# Walking a nanobody across a bacterial nucleotidyltransferase

The target is a bacterial nucleotidyltransferase, or possibly one domain of it. Enzymes of this family transfer nucleotide units onto other molecules.

Target sequence: MYKRDWRLFLMEILESINKIEKYTENIKSFEDFLLDSKTVDAVIRNLEIIGEAAGKIPEEIRNKANNIQWRQIIGLRNRLIHGYFAIDIAIVWEILQKDMPELKKNLLENFYSDIENLK

The site is mostly helical. Greasy residues (Met11, Leu14, Leu108, Ile115) sit among acidic ones (Glu15, Glu109, Glu116) and basic ones (Lys19, Lys22, Lys104, Lys105). Tyr112 adds an aromatic ring, and Leu118 and Lys119 lie in a loop at the edge.

The binder is a nanobody, a single antibody domain that meets its target through three loops: CDR1, CDR2 and CDR3. Structures and binding effects here are all computed predictions; none has been measured.

Starting nanobody: QVQLVESGGGLAKPGGSLRLSCVATGTISSINIMGWYRQAPGKDRELVAEILSSGVKKYADSVKGRFTISRDDAKNAVYLQMSDLKSEDTAVYYCNIVLLVPNGDRVSLRRYWGQGTRVTVSS

Co-folded model of the target and the binder:
């Protein structure tokens, strides 16, 4: 029937990034992050939401932004898992420090006009 | 609570130069896109130039080679160096910025505008 507007999936990604930033704004070190299991769980959940939403964006649209590592983002849940159901919190922390800010910047720079028109 | 203040407008002769400045103030974490638009009497507001946080620049065809945009992220400022001015460049020039603004768990993309600075190029 009608497809969801792909721009809504972009906004889901951006909103999940905003939530992660808000949850971690007062965490200054990996040790503090590791000890805050509630925040770690909330961050991991939002990283999964980012991956799922990215997978729902049509390939045609993803190709518009070839400077974004879409395969890595879509496979984010698998990237976090190490061994038997163990999630590597150090990988999560690395994603927050580097990959997530870069994704936010690249999404805005590639799609700001499309998002501006969203009503 | 974002406020944009333009300066540097005024009167110029054809072939002359002006440098516009715009400083964003208020609670700003980072600015993704900065730019300049202009509006001549009786015309729609049009893009003049914009600069992304990556440093990528875009120009309207009418100003390519004559105008240069730059930004200073430490000052939250954007500049427009205008050279080889023509009477067609007469307009009110508006600086703008684009921010992703959080509101609770949601976000929205907001474009903020300055009050404008008048540029007049007269023979």
């Amino acid at each position: 029937m009608y497809k969801r507007d792909w721009r809504l999936f972009l906004m889901e990604i951006l909103e999940s990034i905003n939530k992660i930033e808000k949850y971690t704004e007062n965490i200054k070190s990996f040790e503090d992050f590791l000890l805050d299991s509630k925040t770690v769980d909330a961050v991991i959940r939002n990283l999964e939401i980012i991956g799922e939403a990215a997978g729902k964006i049509p390939e045609e649209i993803r190709n518009k932004a070839n400077n974004i590592q879409w395969r890595q983002i879509i496979g984010l849940r698998n990237r976090l898992i190490h061994g038997y159901f163990a999630i590597d919190i150090a990988i999560v922390w690395e994603i927050l420090q580097k990959d997530m800010p870069e994704l936010k910047k690249n999404l805005l720079e590639n799609f700001y006009s499309d998002i501006e028109n969203l009503k | 609570q974002v406020q944009l203040v333009e300066s540097g407008g005024g009167l110029a002769k054809p072939g002359g130069s002006l440098r516009l400045s715009c400083v964003a103030t208020g609670t700003i974490s980072s600015i993704n896109i900065m730019g300049w638009y202009r509006q001549a009497p009786g015309k729609d507001r049009e893009l003049v130039a914009e600069i992304l946080s990556s440093g990528v620049k875009k120009y309207a065809d009418s100003v390519k080679g004559r105008f240069t945009i730059s930004r200073d992220d430490a000052k939250n400022a954007v500049y427009l160096q205008m050279s080889d001015l023509k009477s067609e460049d007469t307009a009110v020039y508006y600086c703008n910025i684009v921010l992703l603004v959080p509101n609770g768990d949601r976000v929205s993309l907001r474009r903020y505008w300055g009050q404008g600075t008048r540029v007049t190029v007269s023979s």

Residues are numbered sequentially along each chain, not by an antibody scheme. In the starting model, CDR1 and CDR2 cover the target's Leu108, Glu109 and Tyr112, while CDR3 reaches from Leu14 and Lys19 to Glu116. Each variant below is compared with the incumbent, the best design so far.

## S54G + G104Y + R111E

In the incumbent, Ser54 in CDR2 hydrogen-bonds to the target's Glu109 through both backbone and side chain. In CDR3, Gly104 lightly brushes Asn18 and Lys22, and Arg111 forms a salt bridge with Glu116. This variant changes all three.

Entry S54G + G104Y + R111E, predicted effect: unfavorable for binding. The incumbent stays. The model gives no dependable placement for the variant, so its new contacts can't be read. A likely contributor is charge, since R111E sets one glutamate against another, but the three edits can't be separated.

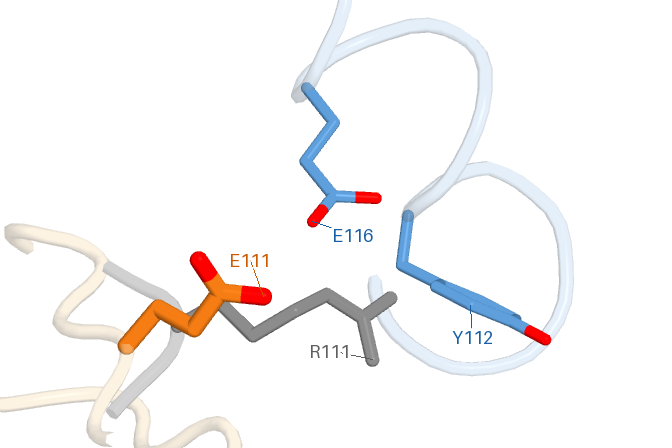
Close-up of R111E, laid onto the earlier design's pose, with the old side chain in gray, the new one in orange and the target's Tyr112 and Glu116 in blue. Throughout, dashed lines are the polar contacts of just the one model drawn; some don't hold up in repeat predictions, and the text doesn't count them.

## P102L

Pro102 sits in CDR3, where it grazes the target's Asn18. The edit swaps it for leucine, which is also greasy but bulkier and more flexible.

It seems that P102L, placed in the incumbent, is unfavorable to predicted binding, so proline stays. No trustworthy pose emerges to show what Leu102 touches. One inference is that a larger greasy side chain gains little beside a polar asparagine.

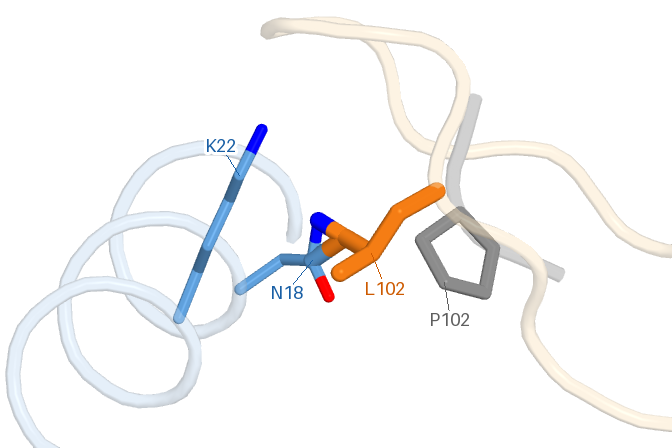
Close-up of P102L with the target's Asn18 and Lys22.

## R111T

Here Arg111 changes alone. Its salt bridge with the target's Glu116 is the contact at stake, because threonine is short and uncharged.

R111T was evaluated for its effect on binding to the target, and the predicted call is unfavorable. Arginine remains. The variant's interface is not modelled with confidence, but the simplest inference is that threonine has no positive charge to offer Glu116.

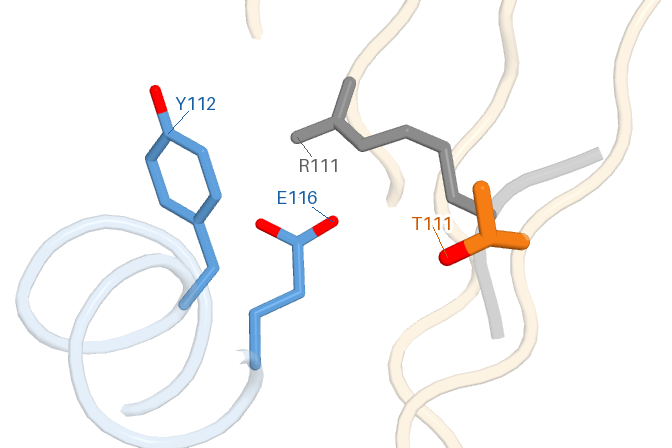
Close-up of R111T, laid onto the earlier design's pose, with the target's Tyr112 and Glu116.

## G104Q

Gly104 lies in CDR3 and lightly brushes the target's Asn18 and Lys22. Glutamine adds a long polar side chain where there was none.

Annotation, G104Q: probably a worse binder, by prediction. Glycine is kept. The new side chain has no reliable modelled position. Crowding is a plausible reason, since glutamine needs room that glycine does not.

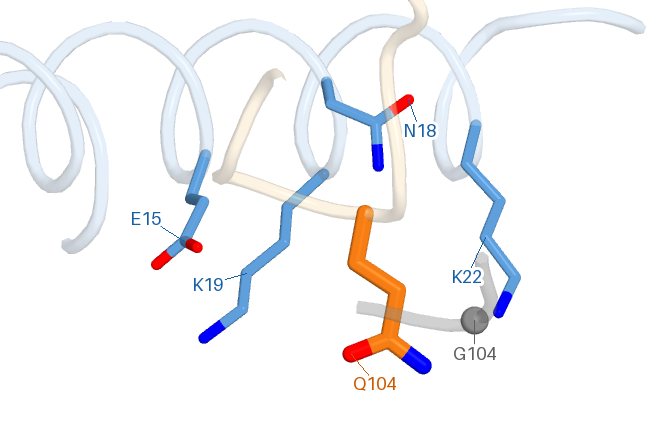
Close-up of G104Q, laid onto the earlier design's pose, with the target's Glu15, Asn18, Lys19 and Lys22.

## L52N

Leu52 in CDR2 packs on the target's Glu109, a greasy side chain against a charged one. Asparagine is similar in size but polar.

What happens to predicted binding with L52N is that it goes up, and Asn52 enters the incumbent. Asn52 still packs on Glu109, and Arg111 now packs on Glu116 as well. The likely reason is polarity: an amide should be more at ease than leucine beside a carboxylate.

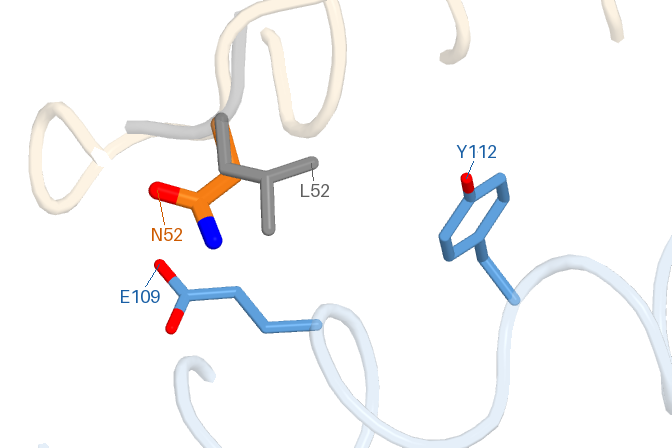
Close-up of L52N with the target's Glu109 and Tyr112.

## N52K + V107R + S108V

This variant changes the new Asn52, which packs on the target's Glu109, along with two CDR3 residues. Val107 packs on Leu14, Glu15 and Asn18, and Ser108 just grazes Met11.

Entry N52K + V107R + S108V, predicted effect: strongly unfavorable for binding. The incumbent keeps Asn52, Val107 and Ser108. The modelled pose is too uncertain to assign contacts. Replacing a compact greasy valine with a large charged arginine beside Leu14 may be costly, though the trial doesn't isolate that edit.

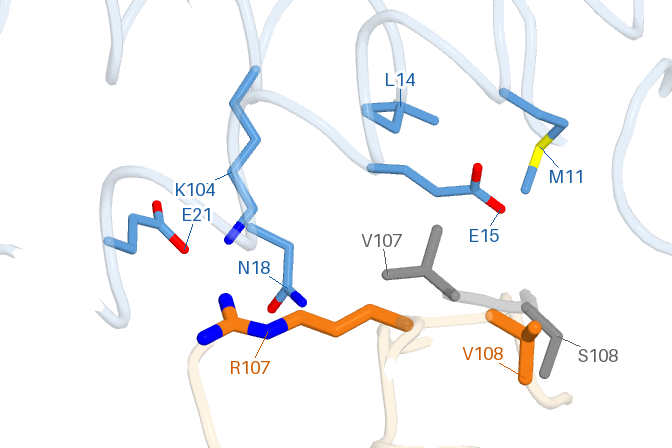
Close-up of V107R and S108V, laid onto the earlier design's pose, with target residues including Met11, Leu14, Glu15 and Asn18.

## I31L

Ile31 is in CDR1 and makes no steady contact with the target. Leucine has the same atoms in a different branching pattern, so this is a conservative edit.

It seems that I31L, placed in the incumbent, is highly unfavorable to predicted binding, and isoleucine stays. The variant has no well-defined pose. Nothing in the contacts explains so large a drop from so small a change.

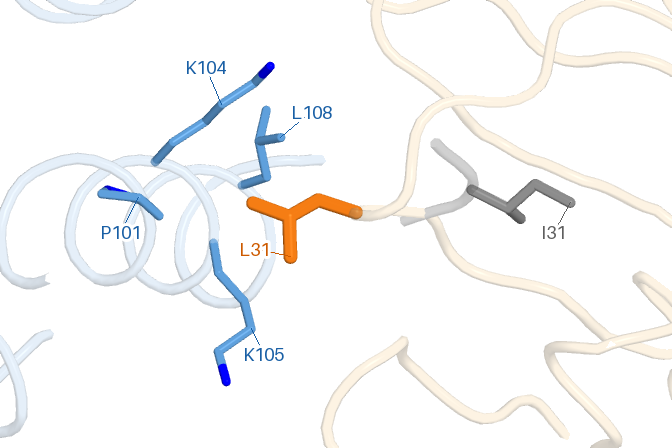
Close-up of I31L, laid onto the earlier design's pose, with the target's Pro101, Lys104, Lys105 and Leu108.

## N32R + S53K

Asn32 in CDR1 packs on the target's Leu108, and the side chain of Ser53 in CDR2 hydrogen-bonds to Glu109. Both become long, positively charged residues.

N32R + S53K was evaluated for its effect on binding to the target, and the predicted call is very unfavorable. Neither edit is kept. The model does not settle on an interface. Two added positive charges may sit poorly near the target's Lys104 and Lys105, but the edits were not tested apart.

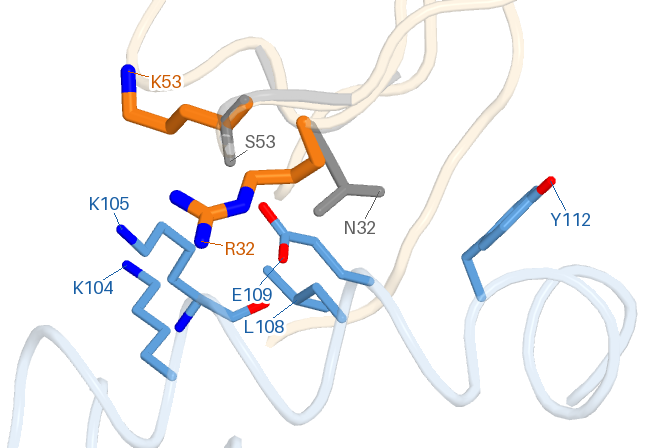
Close-up of N32R and S53K, laid onto the earlier design's pose, with the target's Lys104, Lys105, Leu108, Glu109 and Tyr112.

## I31L + N52F + S108R

I31L returns, now with two partners. Ile31 still has no steady contact, Asn52 packs on the target's Glu109, and Ser108 brushes Met11.

Annotation, I31L + N52F + S108R: probably a better binder, by prediction. All three edits join the incumbent. Leu31 packs on Lys104, Lys105 and Leu108; Phe52 packs on Glu109 and Tyr112; Arg108 forms a salt bridge with Glu15. Ile33 also gains packing on Leu108, and Glu50 on Tyr112. In exchange, Asn32 leaves Leu108, and Ser53 and Ser54 each lose a hydrogen bond to Glu109. The aromatic and charge pairings look favorable, but credit belongs to the set, especially as I31L alone fared so differently.

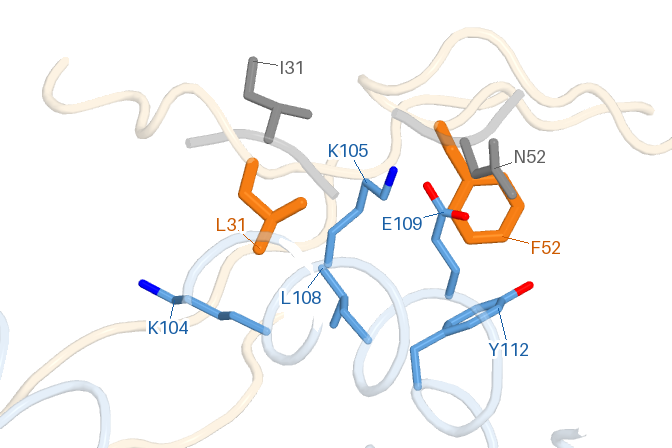
Close-up of I31L and N52F with the target's Lys104, Lys105, Leu108, Glu109 and Tyr112.

## I33V + L100E + R111K

Ile33 in CDR1 packs on the target's Leu108 and Tyr112. In CDR3, Leu100 packs on Leu14 and Arg111 holds its salt bridge with Glu116. The variant trims the first, charges the second and swaps one basic residue for another at the third.

What happens to predicted binding with I33V + L100E + R111K is that it goes down sharply. The incumbent is unchanged. No contacts can be read with confidence. Placing a charged glutamate against greasy Leu14 is a likely problem, though any of the three edits could contribute.

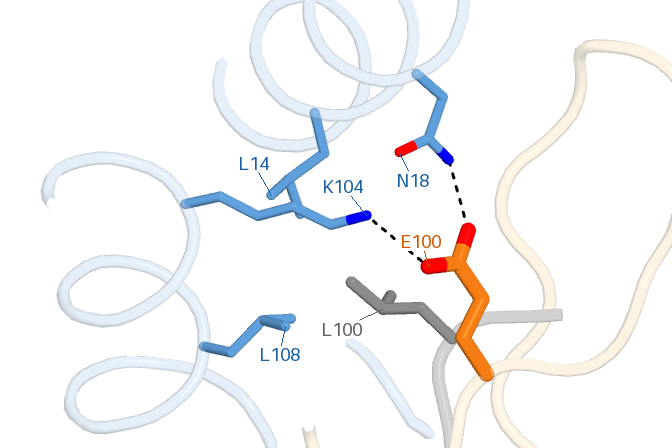
Close-up of L100E with the target's Leu14, Asn18, Lys104 and Leu108.

## F52L

Phe52 packs on the target's Glu109 and Tyr112. This single edit returns position 52 to the leucine of the starting design, while Leu31 and Arg108 remain.

Entry F52L, predicted effect: strongly unfavorable for binding. Phenylalanine stays. The variant's pose is unresolved. The probable loss is aromatic: leucine has no ring to set against Tyr112.

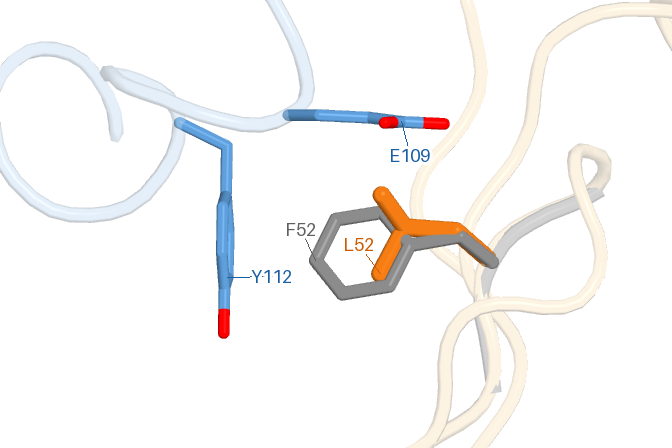
Close-up of F52L, laid onto the earlier design's pose, with the target's Glu109 and Tyr112.

## L100M

Leu100 packs on the target's Leu14. Methionine is also greasy, but longer and more flexible.

It seems that L100M, placed in the incumbent, is highly unfavorable to predicted binding, so leucine remains. Met100 does pack on Leu14 and also on Lys104, and the binder's Leu109 gains Leu118. However, the salt bridge between Arg111 and Glu116 disappears, and that lost charge pairing may outweigh the added packing.

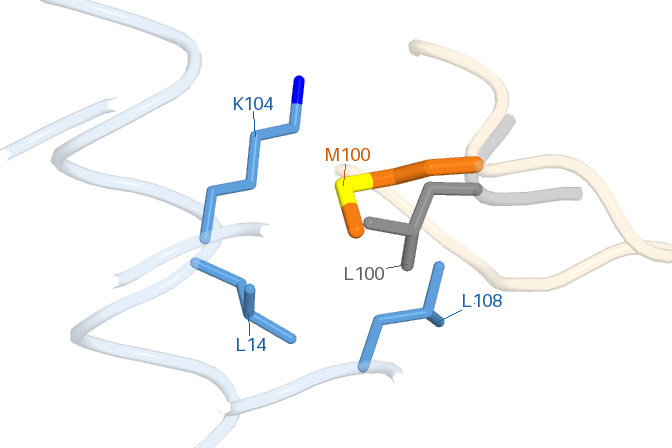
Close-up of L100M with the target's Leu14, Lys104 and Leu108.

## P102S

Position 102 comes up again, with Pro102 still grazing the target's Asn18. Serine is small and polar.

P102S was evaluated for its effect on binding to the target, and the predicted call is favorable. Ser102 joins Leu31, Phe52 and Arg108 in the incumbent. It touches Asn18 as lightly as proline did, while Arg106 loses its packing on Glu15 and Val107 its packing on Leu14. The contacts therefore don't explain the gain.

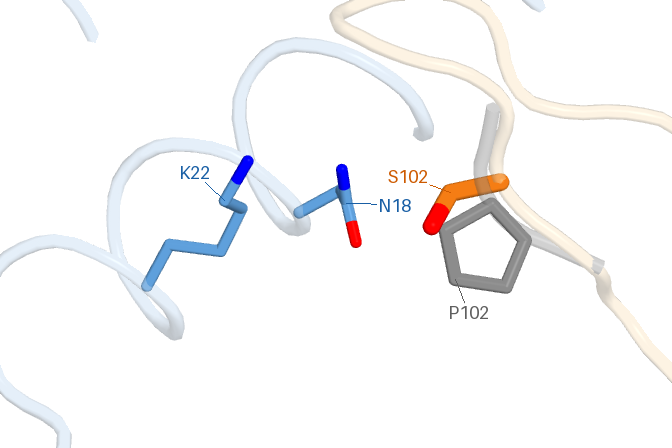
Close-up of P102S with the target's Asn18 and Lys22.

## R111K

Arg111 forms its salt bridge with the target's Glu116. Lysine keeps the positive charge but has a smaller charged group.

Annotation, R111K: probably a worse binder, by prediction. Arginine stays. Lys111 does keep the salt bridge, and the binder's Val98 gains packing on Tyr112, but Leu109 loses its packing on Leu108. Charge alone doesn't seem to be enough here; arginine's larger charged group may suit the spot better.

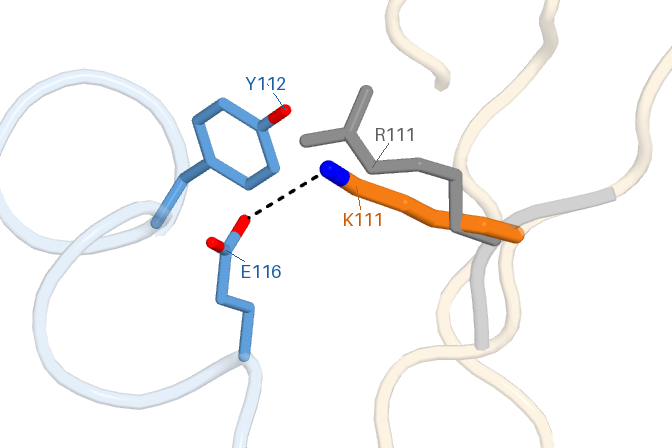
Close-up of R111K with the target's Tyr112 and Glu116.

## F52H + R108M + R111Y

Phe52 packs on the target's Glu109 and Tyr112. Arg108 forms a salt bridge with Glu15, packs on Lys119 and hydrogen-bonds to that residue's backbone. Arg111 pairs with Glu116. All three change together.

What happens to predicted binding with F52H + R108M + R111Y is that it goes down by a wide margin. None of the edits is adopted. The modelled interface is too unsure to describe. The variant removes two positive charges that face glutamates, a plausible cause that the trial can't separate from F52H.

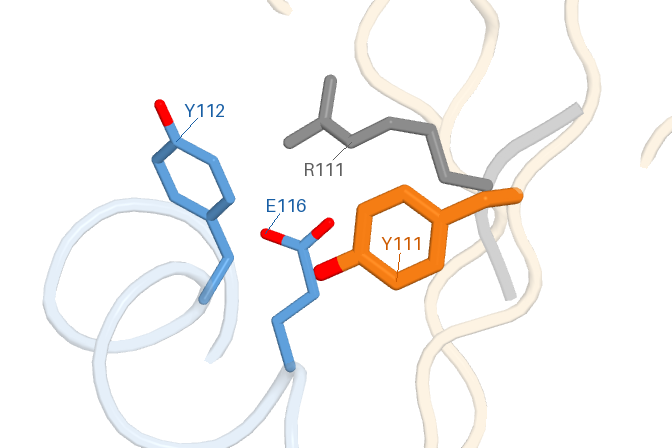
Close-up of R111Y, laid onto the earlier design's pose, with the target's Tyr112 and Glu116.

## S102G + R108K

Ser102 grazes the target's Asn18, and Arg108 holds Glu15 and Lys119 as before. Glycine removes the first side chain, while lysine preserves the second's charge.

Entry S102G + R108K, predicted effect: unfavorable for binding. Serine and arginine stay. Neither new residue makes a steady contact, although Val107 regains its packing on Leu14. Losing Arg108's contacts is the likelier cost, but the pair was not split.

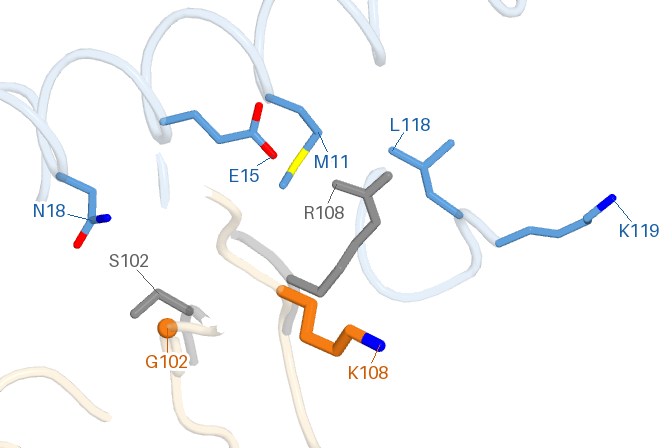
Close-up of S102G and R108K with the target's Met11, Glu15, Asn18, Leu118 and Lys119.

## L31D + F52K

Leu31 packs on the target's Lys104, Lys105 and Leu108, and Phe52 on Glu109 and Tyr112. The variant replaces both greasy side chains with charged ones, negative at 31 and positive at 52.

It seems that L31D + F52K, placed in the incumbent, is favorable to predicted binding, and both edits are carried forward. Asp31 packs on Lys105. Lys52 packs on Glu109, and its side chain hydrogen-bonds to that residue's backbone. Ser53 and Ser54 gain backbone hydrogen bonds to Glu109, and Leu100 gains Lys104, while Leu109 loses Leu108. Each new charge lies near an opposite one, which probably helps, though the two edits share the credit.

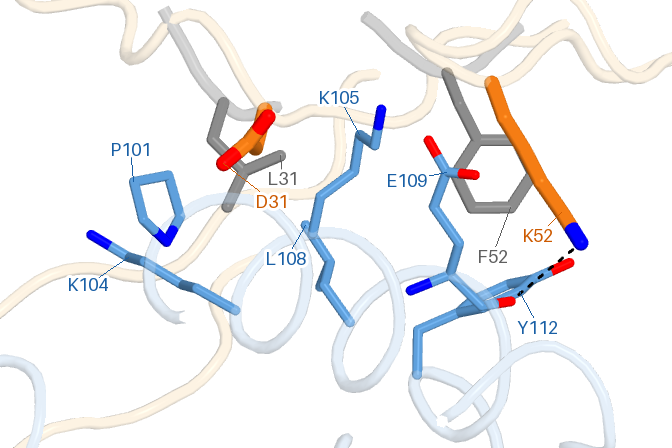
Close-up of L31D and F52K with target residues including Lys104, Lys105, Leu108, Glu109 and Tyr112.

## The overall best design

The best design is this last variant. It differs from the start by I31D, L52K, P102S and S108R, and is predicted to bind far better.

Final nanobody: QVQLVESGGGLAKPGGSLRLSCVATGTISSDNIMGWYRQAPGKDRELVAEIKSSGVKKYADSVKGRFTISRDDAKNAVYLQMSDLKSEDTAVYYCNIVLLVSNGDRVRLRRYWGQGTRVTVSS

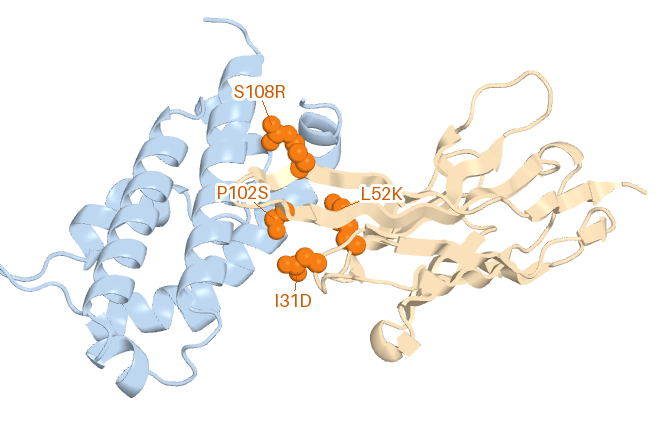
The whole final complex, with the target in pale blue, the binder in pale orange and the side chains that differ from the start as orange spheres.

## What this target wants from a binder

The predictions favor matching the site's alternating charges while keeping its greasy contacts filled. Arg111 is the clearest case: it pairs with the target's Glu116, and threonine or lysine alone each ranks worse, while glutamate and tyrosine appear only in losing combinations.

Position 52 faces Glu109 and tolerates several chemistries. Asparagine improves on leucine, and phenylalanine and lysine each arrive in winning combinations, although lysine also appears in a losing one. Leucine is the residue to avoid. Nearby, Ser53 and Ser54 are worth keeping for their hydrogen bonds to Glu109. At position 31, an acidic residue suits the neighboring Lys104 and Lys105, but the evidence comes from a paired edit.

In CDR3, Leu100 and Val107 fill the greasy patch around Leu14. Even methionine at 100 is predicted to be costly, and charged replacements at either position appear only in losing sets. Leu109, never edited, covers Tyr112 and Ile115. Gly104 is best left without a side chain; in the final model its backbone hydrogen-bonds to Asn18 and Lys22. Position 102 favors small, polar serine over proline, and leucine there does worse than proline.

Arg108 deserves caution. It arrived in a winning set, and its replacements appear only in losing ones, yet it shows no steady contact in the final model. Its contribution remains open.